# Minibinder variants against an FHA domain-containing protein

A histidine on a β-strand lay at the heart of the modelled site on the target, an FHA domain-containing protein from Alphaproteobacteria. Every structure and outcome described here was computed, with each variant judged by its predicted interface and none by experiment.

Target sequence (possibly one domain of the protein): MTTLPEGFHHLHLELARESGHPDGDSHHGYDIVAPLTLDGHLDPVAWRADPHLCHVRRFRPDRDDAVGKLARRPGGQWYIDYGPGSADDEAGFRFNDERFVPGEYVSIREDDGEFHAFKVALVRPL

Starting design, a 66-residue minibinder: MKEEYTLEEVREMIKEARKEYGPKAGEVLDQLLDFLKEDAKDPKKFGKEAVSLLKLYINMLKEANQ

The predicted pose of the binder on its target:
């Protein structure tokens, strides 16, 4: 039973293998609450209907967790808008137009300016 | 589930989660509450969708604490 709009999912992402992390890092990643299309992409129509329900929790081993809103630039690129509790709330992370399928990988540009690969560990309908 | 919750009810939910899952969990929920208040017509009242999101975050933080 759920009270969130239809199509909303919880996505759990964990840092994939990269230089310095030969096995990835399950303590570095994102929890995303957002609507998906049937083929697994973030749904911009459903997001626009309820943007205030679409949130991201960033977690990292050496930094406090942060919560931001899922947002979209005019050109259609997704990013995370960290709110009034952050002095740099426009230092967003960037998503490509990714497909969220368990066991697959997505790319996120982080605050170091680089794209990092994340394993899609969970895709759960809400 | 109620159609509407007061700010005090929401703060009690966060207080209980902070006590059970720690101060970092509380900080995450405080940040979420700030966003929910920003989008609310009345920052002292929250609809069931907003509270469901809060409960979802509590569950995510519970799982992360295991």
């Amino acid at each position: 039973m759920t009270t969130l709009p239809e199509g909303f999912h919880h996505l759990h992402l964990e840092l994939a293998r990269e230089s310095g992390h030969p096995d990835g890092d399950s303590h570095h990643g994102y929890d995303i609450v957002a609507p998906l299309t049937l083929d697994g992409h973030l749904d911009p129509v459903a997001w626009r209907a309820d943007p205030h329900l679409c949130h991201v929790r960033r977690f990292r081993p050496d930094r406090d967790d942060a919560v931001g809103k899922l947002a979209r630039r005019p050109g259609g690129q997704w990013y995370i808008d960290y709110g009034p509790g952050s002095a740099d709330d426009e230092a967003g992370f960037r998503f490509n137009d990714e497909r969220f399928v368990p066991g697959e990988y997505v790319s996120i540009r982080e605050d170091d300016g680089e794209f990092h690969a994340f394993k899609v560990a969970l895709v759960r309908p809400l | 589930m109620k159609e509407e919750y007061t700010l005090e009810e929401v703060r009690e939910m966060i207080k209980e989660a902070r006590k059970e899952y720690g101060p970092k969990a509380g900080e995450v929920l405080d940040q979420l509450l700030d966003f929910l208040k920003e989008d609310a017509k009345d920052p002292k009242k929250f609809g069931k969708e907003a509270v469901s999101l809060l409960k979802l975050y509590i569950n995510m933080l519970k799982e992360a604490n295991q």

That histidine, target H55, was surrounded by binder L32 and F35 from helix 2 and binder L53 and Y57 from helix 3. Each trial made one or more replacements in the parent, the best design up to that point, and was compared with it. Replacements always refer to the binder.

## Target strands between helices 2 and 3

Trial 1 made Q31E, and computed binding went down sharply. On binder helix 2, Q31 had rested against target V67 and hydrogen bonded to its backbone, whereas the variant could not be placed on the target with confidence. Glutamate lacks the amide hydrogens of glutamine and is costlier to take out of water. This parent may have been sensitive to that difference, but no reliable structure showed the cause.

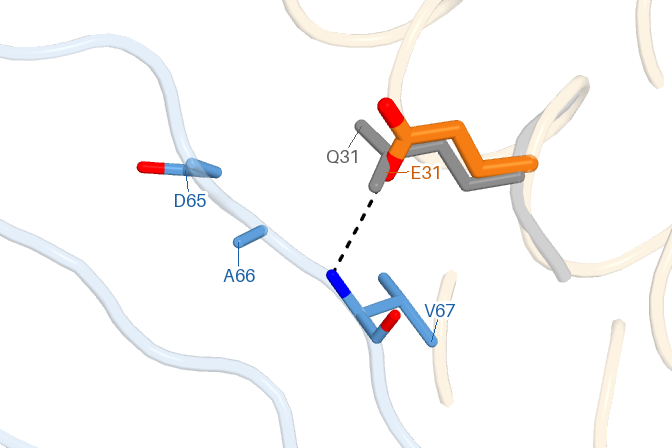
Q31E beside target D65, A66 and V67, with the old side chain in gray, the new one in orange and target residues in blue. Each close-up shows one of several predicted models, with close polar atoms joined by dashes; some don't hold up in repeat predictions, and the text doesn't count them.

Trial 2 combined L36F/E49D/Y57H, and computed binding went down. In the parent, binder L36 had grazed target H52, binder E49 had leaned on target L53, and binder Y57 had covered target H55 and V67. The variant's position was uncertain, leaving no new contacts to compare and no way to single out a replacement. The starting design remained the parent.

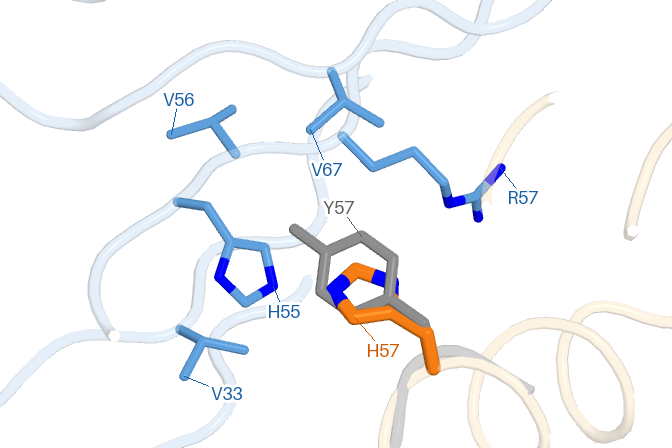
Y57H with target V33, H55, V56, R57 and V67.

With A64E in trial 3, computed binding went up. The alanine, near the end of binder helix 3, had scarcely reached target R57, while the longer, negatively charged glutamate formed a salt bridge with it. That pairing apparently outweighed both the nearby like charge of target D31 and the lost packing of binder V28 against target V67 and binder Y57 against target H55. A64E was carried forward.

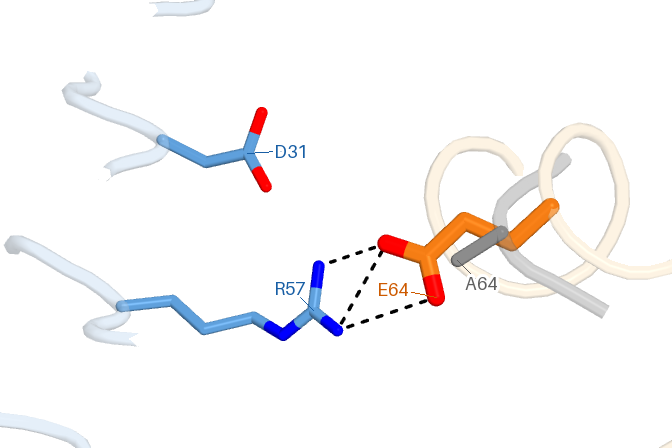
A64E next to target D31 and R57.

## The target's termini and the strand edge at V67

Trial 4 introduced E27K/E38K/L56I, and computed binding rose. Binder E27 had sat near the like charge of target D64, which the new lysine only brushed. Binder K38 made light contact with target P84, where the glutamate had had no regular partner. On helix 3, binder I56 kept the leucine's contact with target L126 and exchanged target V33 for L4, while the backbone of binder K48 gained a hydrogen bond to target T3. Relief of charge repulsion was a plausible contributor, though no replacement was tested alone. All three entered the parent.

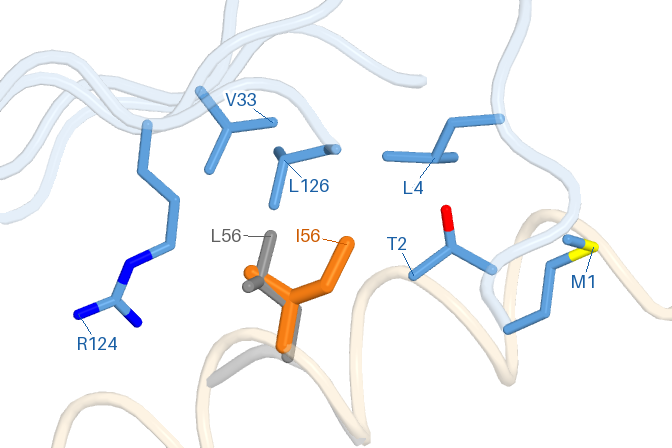
L56I among target T2, L4, V33, R124 and L126.

Q31E/F35K/N59Q, in trial 5, sent computed binding far down. The binder settled in a different orientation. Its F35 had spread over target H55, V67, G68, K69 and G83, but the lysine lay against target L126 and hydrogen bonded to that backbone. Binder E31 found no lasting partner in place of the glutamine's hold on target D65 through V67, and binder Q59 met target V67, whereas the asparagine had skimmed target R124. Losing a broad aromatic surface could have unseated helix 2, although the other replacements may have shared in the effect.

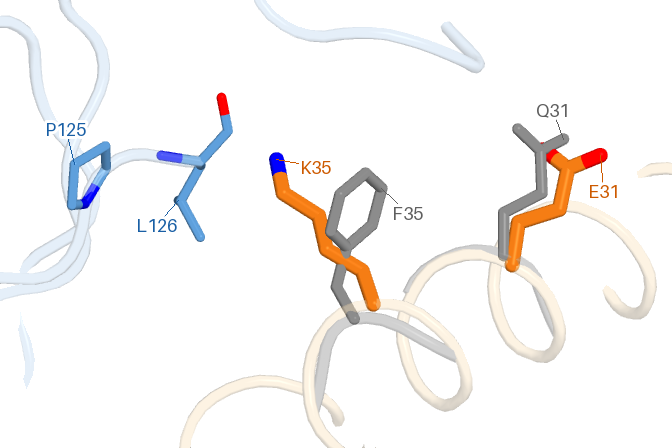
F35K and Q31E with target P125 and L126, the old binder laid onto the new pose.

Trial 6 made Q31E alone, and computed binding held about level. In this parent, binder Q31 hydrogen bonded to the backbone of target D65 and V67 and lay against target A66 and V67. The glutamate kept only the bond and packing at V67. The same replacement had been very costly in trial 1, so the replacements acquired since may have anchored the binder well enough to tolerate it. The parent kept Q31.

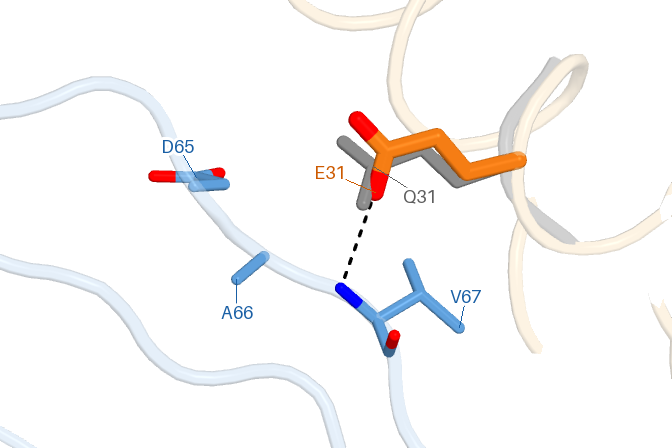
Q31E alongside target D65, A66 and V67.

## The face under helix 3

In trial 7, E64W brought computed binding down. The tryptophan gave up the salt bridge to target R57 and lay against target H12 and L122, while binder L61 came into closer contact with target R57. The added packing seemed a poor exchange for the charge pair, consistent with glutamate also outranking alanine here.

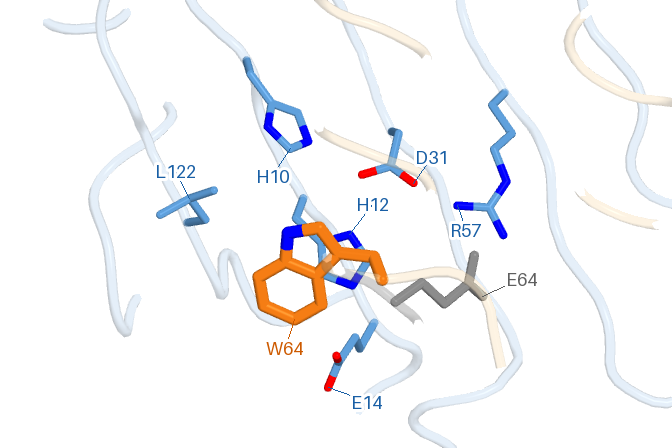
E64W with target H10, H12, D31, R57 and L122.

Trial 8 tested Y57N, and computed binding fell. The tyrosine had rested against target H55, and the much smaller asparagine made a hydrogen bond to it instead. Binder F35 also left target V67 and G68 and picked up H52, binder L53 gained target L4, and binder K48 lost its backbone bond to target T3. A polar link apparently could not stand in for the ring's bulk, which may also have helped position the neighbouring helix.

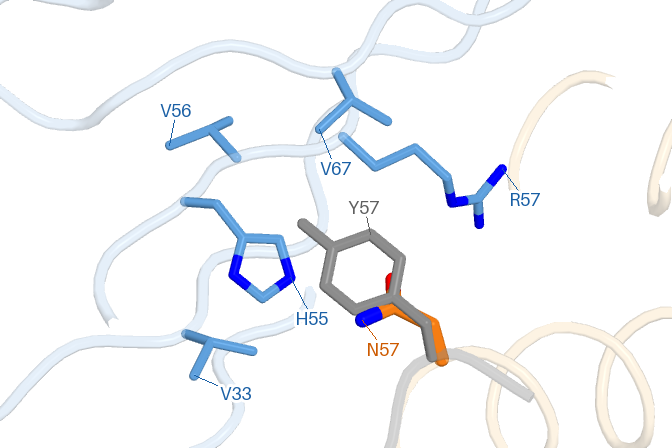
Y57N facing target V33, H55, V56, R57 and V67.

After K48N/S52L/M60N in trial 9, computed binding went down steeply. Binder K48 and S52 had both hydrogen bonded to target T3. The new N48 bonded to target T2 instead, and L52, lacking a hydroxyl, simply lay along target T2, T3 and L4. Farther along the helix, binder M60 had fitted against target H10 and D31, which the shorter asparagine hardly reached. Binder Q31 also lost its hold on target D65 and A66, and gains such as a hydrogen bond from binder E49 to target H52 did not compensate. Loss of either the T3 bonds or the methionine's packing could have mattered, but the trial did not separate them.

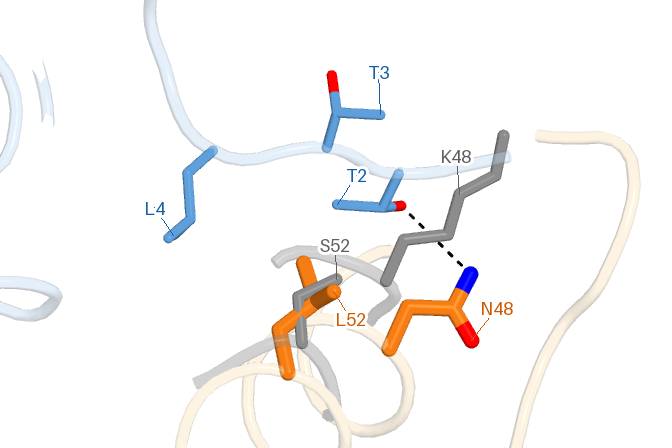
S52L and K48N beside target T2, T3 and L4.

Trial 10 made L53F, and computed binding dropped a long way. The binder's leucine had nestled among target V33, L53 and H55, and with phenylalanine there was no dependable model of the complex. Both side chains are hydrophobic, so the likely difficulty was fitting a larger, rigid ring into that space.

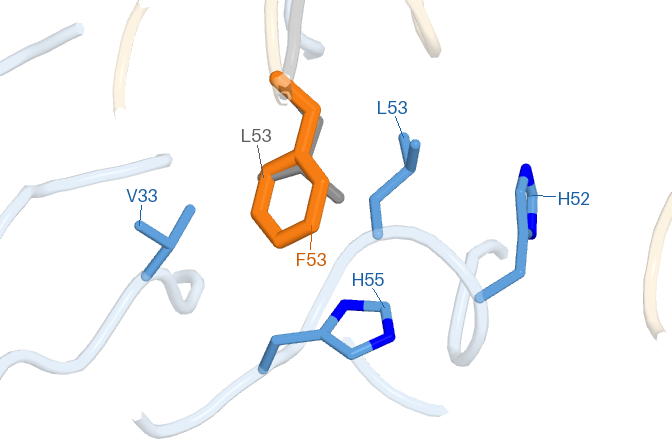
Binder L53F with target V33, H52, L53 and H55.

D39P/Y57Q/E64D followed in trial 11, and computed binding went down heavily. In the parent, binder D39 had touched target H52 and formed a salt bridge with target K69, binder Y57 had lain against target H55, and binder E64 had paired with target R57. The variant's placement was too uncertain to read contacts from. Proline removes a charge and can disrupt a helix, glutamine lacks a ring, and aspartate has less reach than glutamate, so any of them might have contributed.

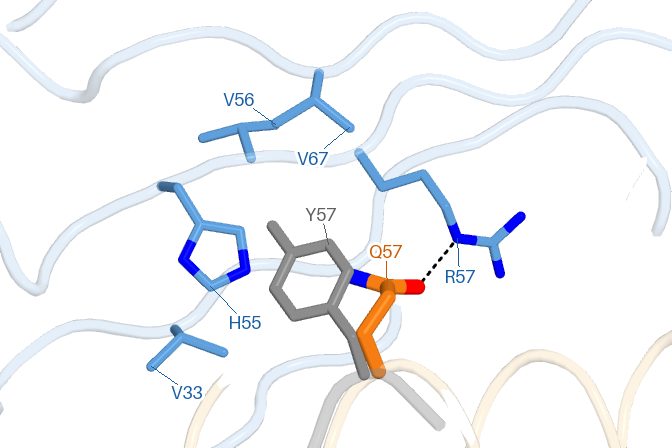
Y57Q with target V33, H55, V56, R57 and V67.

In trial 12, E49D left computed binding essentially unchanged. Both acids leaned on target L53 and sat close to the like charge of target D50, which may explain why length mattered little. The backbone bond from binder K48 to target T3 disappeared at no evident cost. The replacement was not kept.

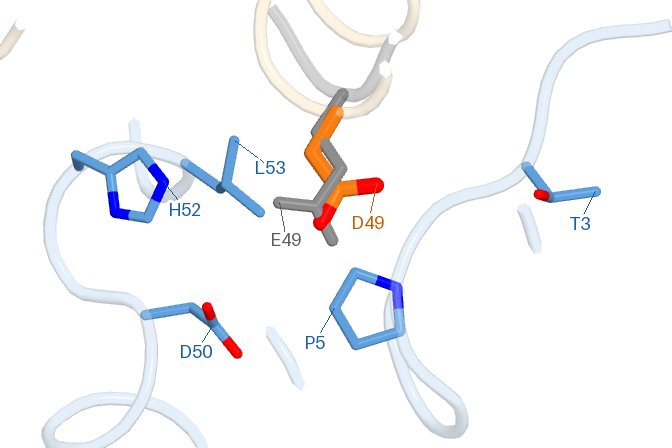
E49D near target T3, P5, D50, H52 and L53.

Trial 13 made L61V, and computed binding went down by a wide margin. The leucine had only grazed target R57, the valine had no consistent target contact, and binder Y57 gained contact with target V67. These small shifts did not explain so large a loss. Valine's lower preference for helices, or altered packing within the binder, might have played a part.

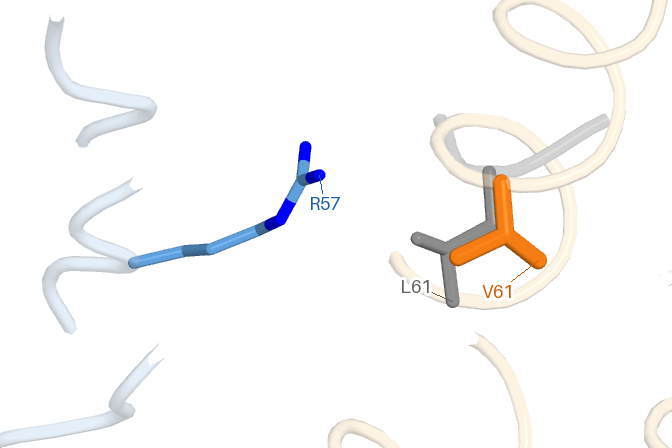
L61V and target R57.

With L53I in trial 14, computed binding went up. The binder's leucine had contacted target V33, L53 and H55, while the isoleucine sat against target L4 and L53. Binder Y57, a helical turn away, now reached target V33 and hydrogen bonded to the backbone of target H55, although binder K48 lost its bond to target T3. Branching closer to the backbone may have left room for the tyrosine to settle, a reading that also fitted the result with bulkier phenylalanine. L53I joined the parent.

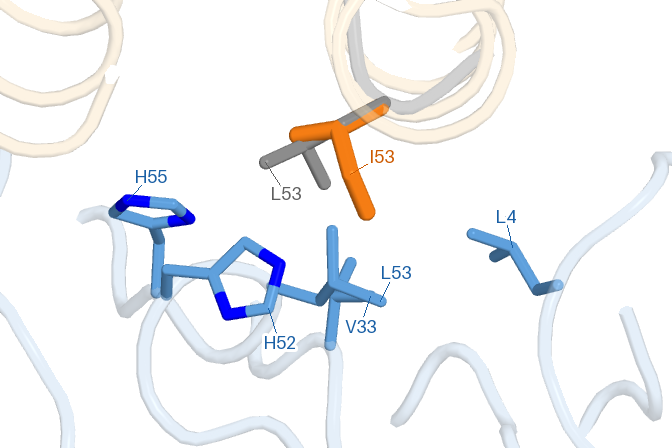
Binder L53I among target L4, V33, H52, L53 and H55.

## Helix 2 and the flanking target loops

Trial 15 introduced V28E, and computed binding fell steeply. The valine, on binder helix 2, had rested against target D65. The glutamate kept that contact and formed a salt bridge with target R57, but in doing so placed its charge beside the aspartate's. Binder F35 lost target H55 and binder Y57 lost target V33. Charge repulsion and disturbed central packing probably outweighed the gains, which also included a salt bridge from binder K27 to target D64 and contact between binder F35 and target Y82.

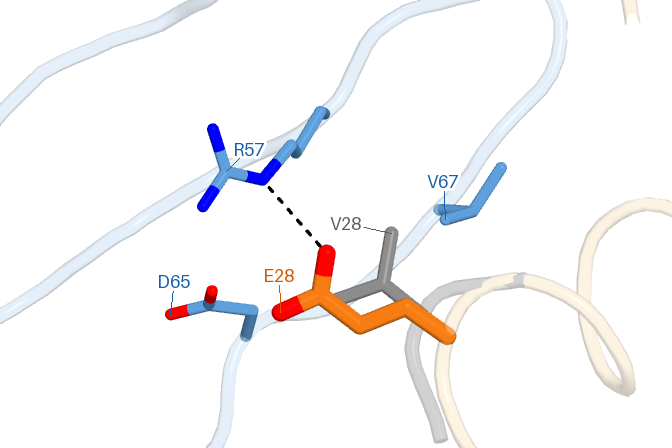
V28E with target R57, D65 and V67.

Q31E/K48I/K55S, in trial 16, took computed binding far below the parent's. Binder E31 lost the glutamine's hydrogen bonds to the backbone of target D65 and V67 and merely brushed V67. Binder I48 sat more fully against target T3 than the lysine had, and binder position 55 had no regular target partner before or after. Binder Y57 came away from target V33 and H55, while new links formed from binder K24 to target D64 and binder E49 to target H52. A looser hold on the strands was a likely cause, but it could not be assigned to Q31E alone.

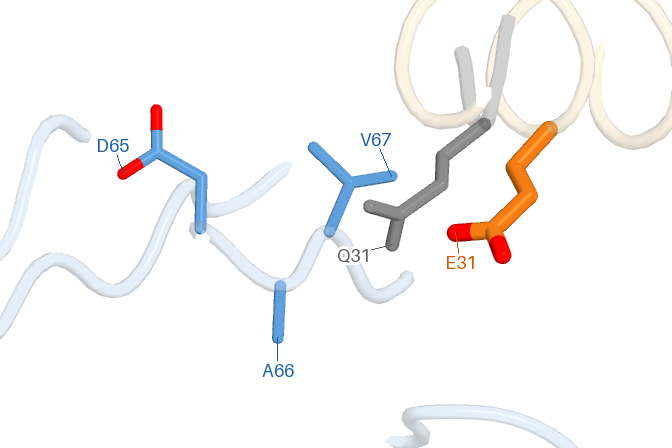
Q31E shown with target D65, A66 and V67.

Trial 17 combined K27S/E49Y/M60L, and computed binding went down sharply. Neither residue at binder position 27 held a target contact, and binder L60 met target H10 and D31 as the methionine had. Binder Y49 removed the like charge near target D50 and spread across target T3, L4, P5 and L53. Elsewhere, however, binder D39 lost its salt bridge to target K69, and binder Y57 lost its bond to the backbone of target H55. Those losses may have counted for more than the added surface, though which replacement caused them was unresolved.

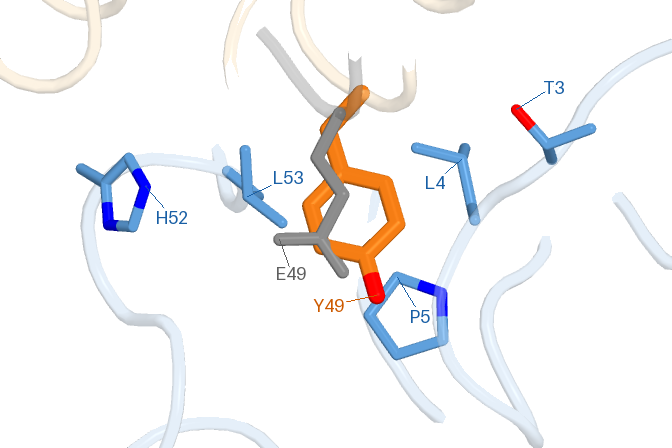
E49Y among target T3, L4, P5, H52 and L53.

In trial 18, L32I made no appreciable difference to computed binding. The isoleucine kept the leucine's contact with target H55 and added target V67, suggesting that either aliphatic shape suited this part of helix 2. The parent retained L32.

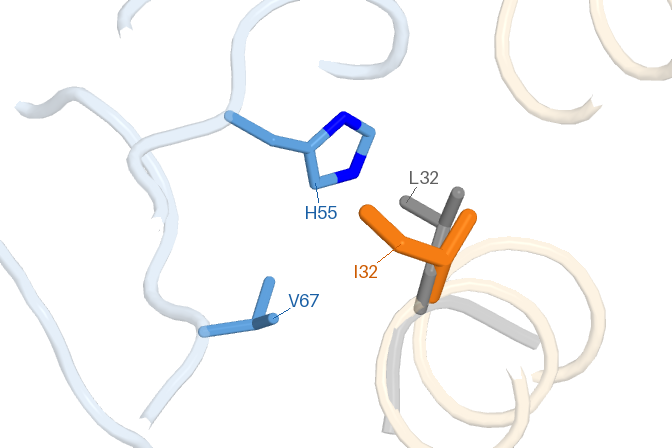
L32I beside target H55 and V67.

## The interface as a whole

The best design came from trial 14 and carried E27K/E38K/L53I/L56I/A64E. Its computed binding was far above that of the starting design, and its interface was predicted with confidence.

Final sequence: MKEEYTLEEVREMIKEARKEYGPKAGKVLDQLLDFLKKDAKDPKKFGKEAVSILKIYINMLKEENQ

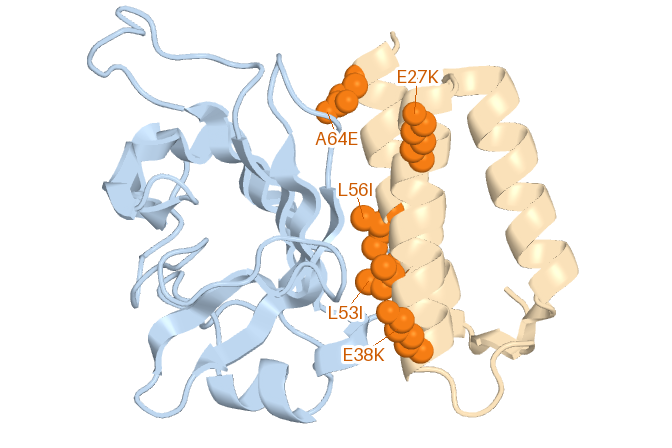
The whole final complex, with the target in pale blue, the binder in pale orange and the side chains that differ from the start as orange spheres.

The predictions favored aromatic and aliphatic side chains around target H55 and the neighbouring strands. Binder F35 covered target H55 and V67 through K69, while binder Y57 lay against target V33 and H55 and bonded to the histidine's backbone. Binder position 53 did best with isoleucine, and position 32 accepted leucine or isoleucine. Binder I56 and M60 extended the packing to the target's termini and to its H10 and D31, though neither position was varied alone.

Around that centre, the favored design had well-matched polar groups. Binder Q31 bonded to the backbone of target D65 and V67, and binder S52 to target T3. Binder D39, E63 and E64 paired with target K69, R124 and R57 respectively, with direct support from single replacements for the glutamate at 64.

On the binder, the predictions argued against phenylalanine at 53, a small polar residue at 57, valine at 61, tryptophan at 64, and glutamate at 28, next to target D65. Glutamate at 31 was tolerated in one parent and very costly in another, leaving glutamine the safer choice. New contacts at the rim were a poor trade in computed binding when the binder's Y57 and F35 lost part of their hold on the target's strands.